# Designing a minibinder for magnesium-dependent phosphatase-1

A loop tryptophan is the landmark of this site on magnesium-dependent phosphatase-1 from Boletales. Around it lie a histidine, several acidic side chains and a few arginines. All structures and binding outcomes here are predictions from modelled interfaces, not measurements.

Target sequence: MDLKMTMRLPKLIAFDLDYTLWDFWVDTHIEPPLHQDPKTGVVYDNSTGYYGREGPSTVEFYGDVPGILKNLRDAGVTIAACSRTSAIKLAMEALKLIRIPNGTEASTENSTNTPTENNGDVSQSWTTTTSPAVKFFDQLEIYPTDKTVHFKELHKKTGLPYSEMLFFDDERRNRNVEKLGVTFILVPEGRGVDNKLFKDGLREWRKRHPEPTPSASDA

Starting binder, 69 residues: MRRVRSRRELFREARRLAREALAGTGAEMYSEDLVEIYEEVKRELGTNDLNEILRAMLRAVVERARRLR

Predicted starting complex, target first:
């Protein structure tokens, strides 16, 4: 945690969605429309076609993702989503509904959703103690195309050099963004972007882009 | 092969089976590939039996994987 805040950071960090930030393919693994429980803020897909015996599937990030996004936002890093999905509206709906806690940076913050009293109304405290995930993304490139097109658009919109861009994605075919100069980190299946992978990705980016060291002749 | 009870479960299982079938080959199969196979299989079989569809999808996945090698 603290190591991330004190080390040199890329100016833009981009994430794929499917199997990178959440554990599904948004076009085929969840059923629209999405529902947000008014008491808890938890997002569910529309899988009640089974009479609810197993309950609806939750639509949520991998466990470490909310903290990572919050820390990046607090550090002033430009956050982007880059996704090839054809299910553009459903991906956006999920990002608009999923909540990220506003509150403390404690490592256990995501495991507890304690209602906060606000003028005597405790029934919907998640609406004031969390924010929609979509508000954490400065850029949203969500449309079917080669990821090099997504990154050329990010470069155009932000003016940032590709060498300042770090990208997490679970699909090997998307490594082709390295031809532009983007640092690509393959996300292994099962955990998505977790704290360890994120730290390793920052370390890899720093290795590829070392700070210029003052020459000994300058001393 | 796991029995499936929904389209959502079918596609989760199809992804798992495709990854297993392609392990060690260097080939990959993505969501759009499985959607294409699903629609083709469903049309050809004329059935709503998800497990019959999934079995046919697996056969089609293996065949497409063979052509990609």

Each design adds mutations to the baseline, the best binder so far, and is compared with it. Mutated positions always belong to the binder.

## 1. Positions 5 and 7

Lysine goes in place of Arg5, a loop residue salt-bridged to target Glu54, and asparagine in place of Arg7, which grazes target Asp27, Thr28 and Glu31 from helix 1. The predicted effect is neutral, so the baseline stays. Lys5 loses the bridge and sits near the like-charged target Arg53, while Asn7 brushes Thr28. Neither arginine seems essential.

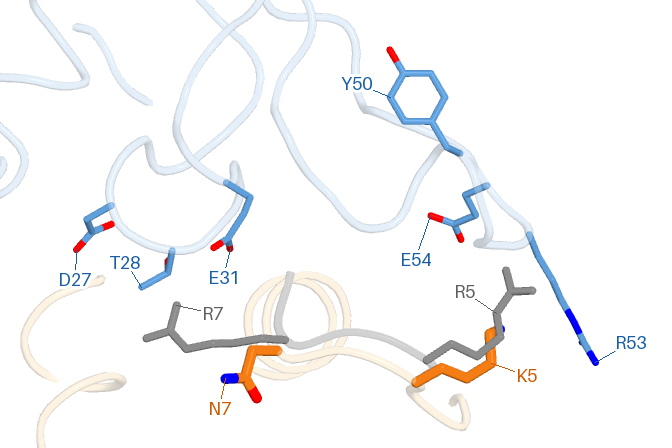
Lysine in place of Arg5 and asparagine in place of Arg7 near target Thr28, Arg53 and Glu54, with old side chains gray, new ones orange and target residues blue. Only one of the repeated predictions is pictured each time, with dashes for its possible hydrogen bonds; the description keeps to bonds found in a majority of the models.

## 2. Positions 4 and 30

This design has proline in place of Val4, which has no lasting target contact, and aspartate in place of Tyr30, a loop residue resting on target Glu171 and Arg173. It comes out far behind in the prediction, with no reliable pose. Aspartate gives up the ring's broad surface and may repel Glu171, though proline could also contribute.

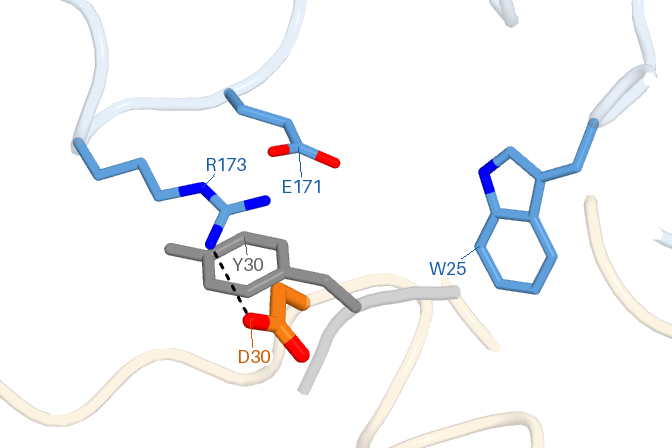
Aspartate in place of Tyr30, with target Trp25, Glu171 and Arg173.

## 3. Positions 11 and 31

Tyrosine goes in place of Phe11, which lies against target Thr28 and makes a backbone hydrogen bond with His29. Arginine goes in place of Ser31, which touches target Trp25 from helix 2 and hydrogen-bonds to Asp27 and Thr28. The modelled interaction gets much weaker.

Tyr11 packs against target Trp25, Thr28 and His29, and Arg31 bridges to Asp27, but the binder shifts and its Arg8 loses a hydrogen bond to target Ser57. The larger side chains may not fit the original arrangement.

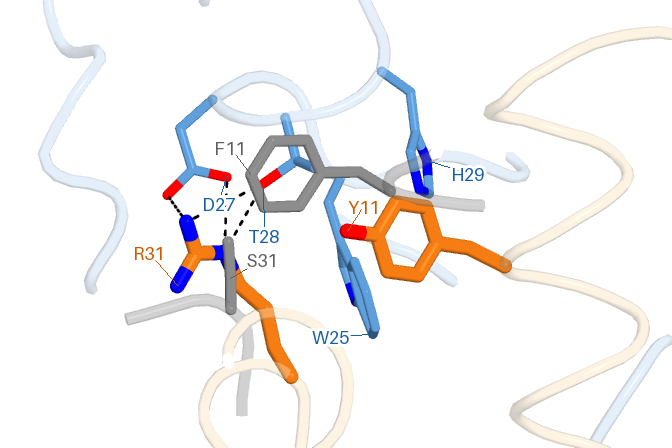
Tyrosine in place of Phe11 and arginine in place of Ser31, with target Trp25, Asp27, Thr28 and His29.

## 4. Positions 19 and 29

Asparagine goes in place of both Arg19, which packs and forms a salt bridge with target Glu189 from helix 1, and Met29, a loop residue skimming target Trp25. The predicted effect is strongly negative, and no pose is trustworthy. Short, neutral asparagine cannot make that bridge, a plausible cause.

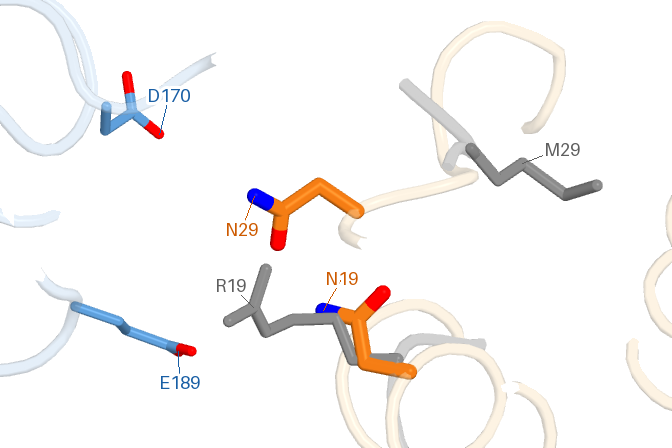
Asparagines in place of Arg19 and Met29, laid onto the earlier pose, with target Asp170 and Glu189.

## 5. Positions 6 and 8

Leucine goes in place of both Ser6, which has no regular target partner, and Arg8. From helix 1, Arg8 leans on target His29, pairs with Asp45 and hydrogen-bonds to Ser57. The pair is expected to hurt badly, and the binder finds no convincing placement. Leucine at 8 offers neither charge nor a side-chain hydrogen bond, probably a poor match for this polar patch.

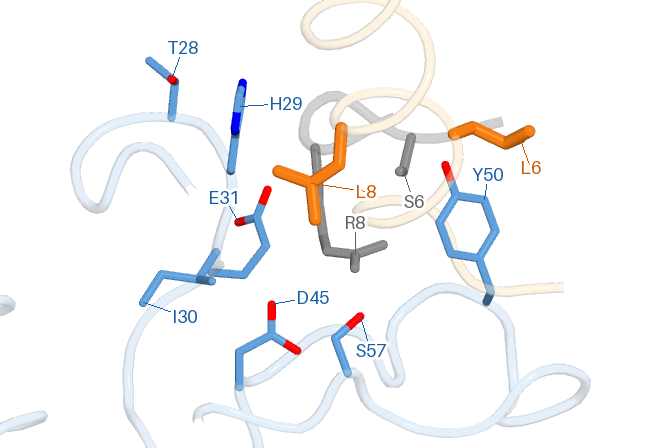
Leucines in place of Ser6 and Arg8, laid onto the earlier pose, with target His29, Asp45 and Ser57.

## 6. Positions 5 and 12

Glutamate goes in place of Arg5, the partner of target Glu54. Isoleucine goes in place of Arg12, which lies on target His29 and hydrogen-bonds to the Asp23 backbone. The design comes out ahead in the prediction, and both mutations enter the baseline.

Ile12 keeps the His29 packing, Glu5 has no stable contact, and binder Glu9 no longer sits near target Glu54. Nonpolar packing and reduced repulsion could explain the gain, but the mutations' shares are unknown.

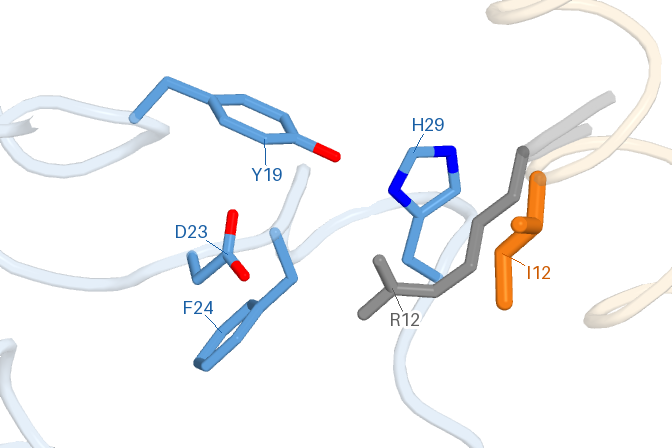
Isoleucine in place of Arg12, with target Tyr19, Asp23, Phe24 and His29.

## 7. Positions 11 and 12

Here histidine is in place of Phe11, beside target Thr28 and His29, and threonine in place of Ile12, which rests on His29. The modelled interaction weakens sharply. His11 hydrogen-bonds to target His29 and Thr12 to target Tyr19, but the pose shifts and binder Arg8 loses target Asp45 and Ser57. The new polar contacts apparently do not compensate.

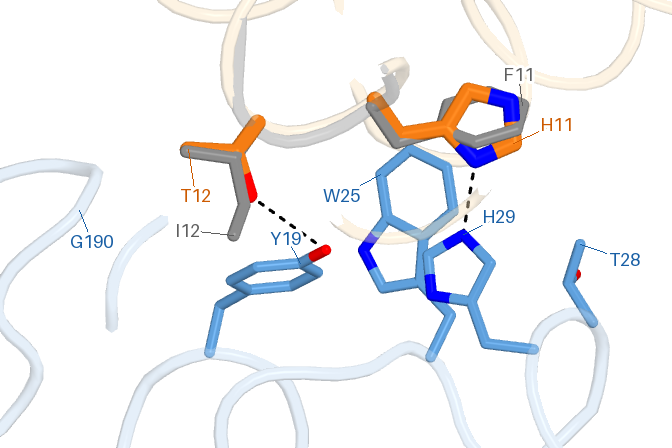
Histidine in place of Phe11 and threonine in place of Ile12, with the old binder laid onto the new pose near target Tyr19, Trp25 and His29.

## 8. Positions 19 and 34

Histidine goes in place of Arg19, the partner of target Glu189, and tryptophan in place of Leu34, which meets target Trp25 from helix 2. The predicted effect is large and negative. His19 hardly reaches Glu189. Trp34 still meets Trp25, but binder Phe11 loses its backbone hydrogen bond with target His29, and binder Arg15 its packing there. The missing bridge or the added bulk could be responsible.

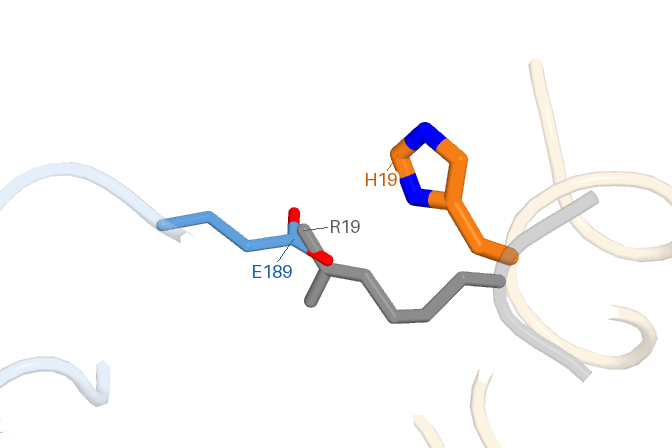
Histidine in place of Arg19, with target Glu189.

## 9. Positions 8 and 30

This design puts serine in place of Arg8, which engages target His29, Asp45 and Ser57, and aspartate in place of Tyr30, which covers target Glu171 and Arg173. It falls far behind in the prediction and has no dependable pose. Serine is uncharged and probably too short to span that patch, but Asp30 also features in design 2, so the causes remain entangled.

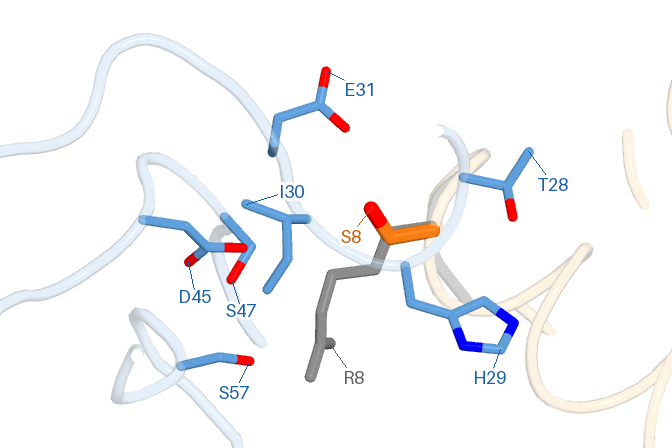
Serine in place of Arg8, laid onto the earlier pose, with target His29, Asp45 and Ser57.

## 10. Positions 30 and 31

Aspartate goes in place of Tyr30, next to target Glu171 and Arg173, and lysine in place of Ser31, which touches target Trp25 and hydrogen-bonds to Asp27. These mutations are expected to hurt greatly, and the placement is uncertain. Lysine could pair with Asp27 in principle, yet it does not rescue Asp30 and may crowd the site.

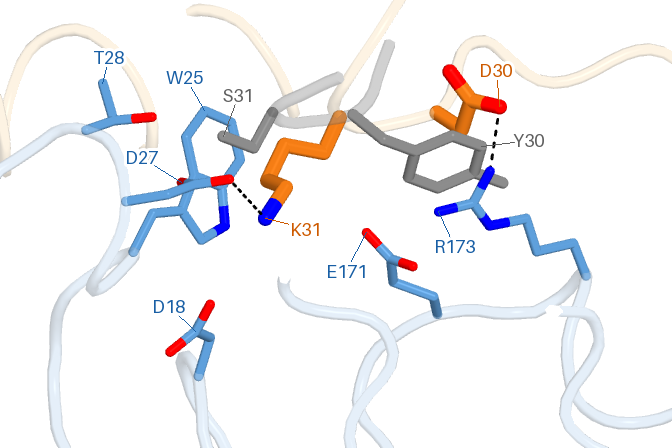
Aspartate in place of Tyr30 and lysine in place of Ser31, with target Trp25, Asp27, Glu171 and Arg173.

## 11. Positions 19 and 30

Tyrosine goes in place of Arg19, bridged to target Glu189, and leucine in place of Tyr30, packed against target Glu171 and Arg173. The modelled interaction gets far weaker, without a credible pose. Position 19 loses its charge and position 30 its flat ring, and either may matter.

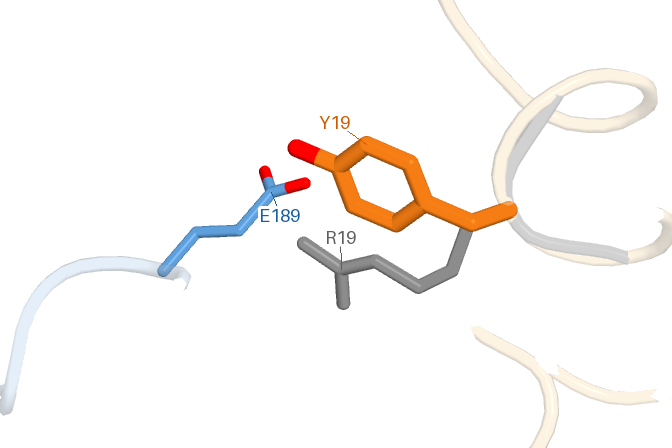
Tyrosine in place of Arg19, laid onto the earlier pose, with target Glu189.

## 12. Positions 2 and 12

The mutations are aspartate in place of Arg2, a loop residue without a persistent target contact, and alanine in place of Ile12, which sits on target His29. The predicted effect is heavily negative, and the pose is unresolved. Alanine may be too small to cover His29, while Asp2 adds negative charge to a binder facing an acidic site.

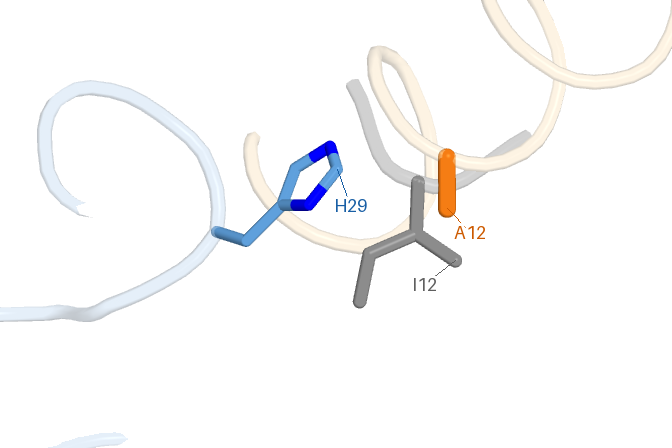
Alanine in place of Ile12, laid onto the earlier pose, with target His29.

## 13. Positions 8 and 32

Lysine goes in place of Arg8, which contacts target His29, Asp45 and Ser57. Proline goes in place of Glu32, salt-bridged to target Arg173 near the start of helix 2. The modelled interaction gets stronger, and both mutations carry forward.

Lys8 gives up a hydrogen bond to the His29 backbone, keeps the other contacts and adds one with target Ser47. Pro32 has no steady partner, but binder Tyr30 now also packs against target Trp25. Proline often suits a helix's first turn and may help position Tyr30, though neither mutation is tested alone.

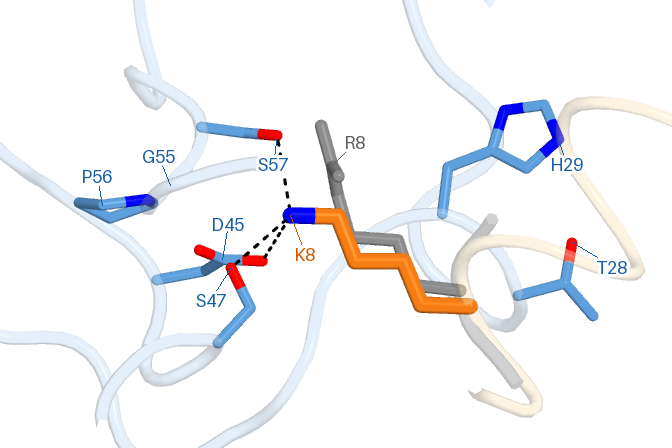
Lysine in place of Arg8, with target His29, Asp45, Ser47 and Ser57.

## 14. Positions 12 and 19

Threonine goes in place of Ile12, against target His29, and tyrosine in place of Arg19, paired with target Glu189. The design trails by a wide margin in the prediction. The binder adopts a different pose, with Thr12 hydrogen-bonded to His29 and its Tyr19 holding no consistent contact. Losing both the packing and the bridge probably frees helix 1 to move.

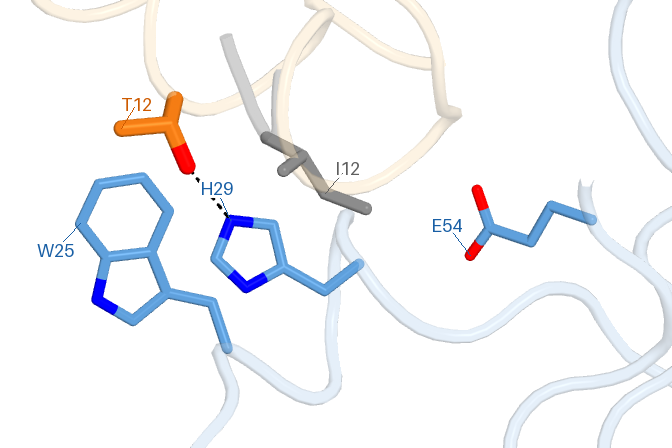
Threonine in place of Ile12, with target Trp25, His29 and Glu54.

## 15. Positions 5 and 12

Aspartate goes in place of Glu5, which in this baseline forms a salt bridge with target Arg53, and threonine in place of Ile12, on target His29. The pair is expected to hurt severely, and no clear pose emerges. Aspartate may fall short of Arg53, although Thr12 is also a suspect, given designs 7 and 14.

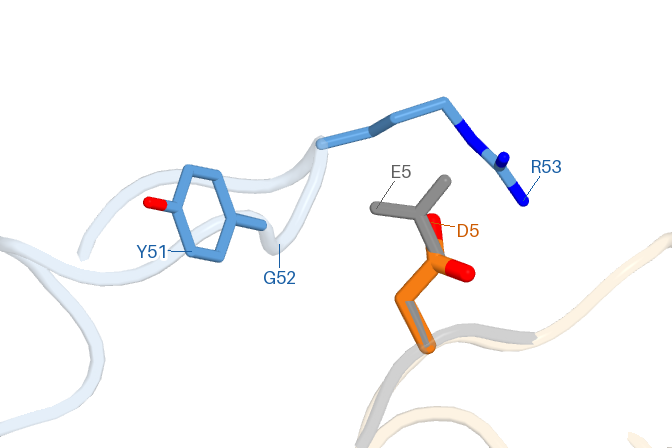
Aspartate in place of Glu5, laid onto the earlier pose, with target Tyr51, Gly52 and Arg53.

## 16. Positions 19 and 34

This design has lysine in place of Arg19, bridged to target Glu189, and methionine in place of Leu34, against target Trp25. Predicted binding gets much weaker, and the pose is unreliable. Both mutations are conservative, so the contacts offer little explanation. Arginine's reach and forked tip may matter beyond its charge, or Trp25 may favor leucine's shape.

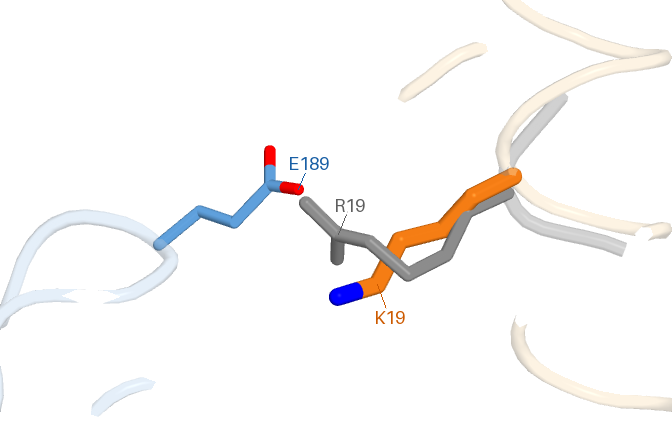
Lysine in place of Arg19, laid onto the earlier pose, with target Glu189.

## What the target wants

Design 13 is the best overall, carrying Glu5, Lys8, Ile12 and Pro32. It comes out ahead of the start in the prediction, with a confidently modelled interface.

Final binder: MRRVESRKELFIEARRLAREALAGTGAEMYSPDLVEIYEEVKRELGTNDLNEILRAMLRAVVERARRLR

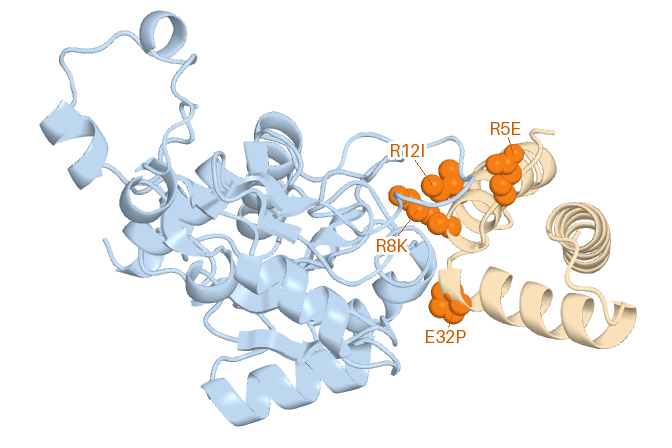
The final complex, with the target pale blue, the binder pale orange and side chains that differ from the start as orange spheres.

Because mutations come in pairs, preferences at single positions are inferences. Along helix 1, the predictions favor a long, positive side chain at 8 for target Asp45 and nearby serines, phenylalanine at 11 against Thr28, isoleucine at 12 on His29, and arginine at 19 for Glu189.

Target Trp25 is surrounded by binder Arg15, Tyr30, Ser31 and Leu34. Here the predictions favor keeping the ring at 30, a small hydrogen-bonding residue at 31 and leucine at 34, with proline accepted at 32. At the edges, binder Glu5 and Glu28 pair with target Arg53 and Arg172, respectively.

The predictions argue against removing the charge at 8, replacing Phe11 or Arg19, putting alanine or threonine at 12, aspartate or leucine at 30, or a long basic residue at 31. They also disfavor new contacts that come at the price of moving the binder.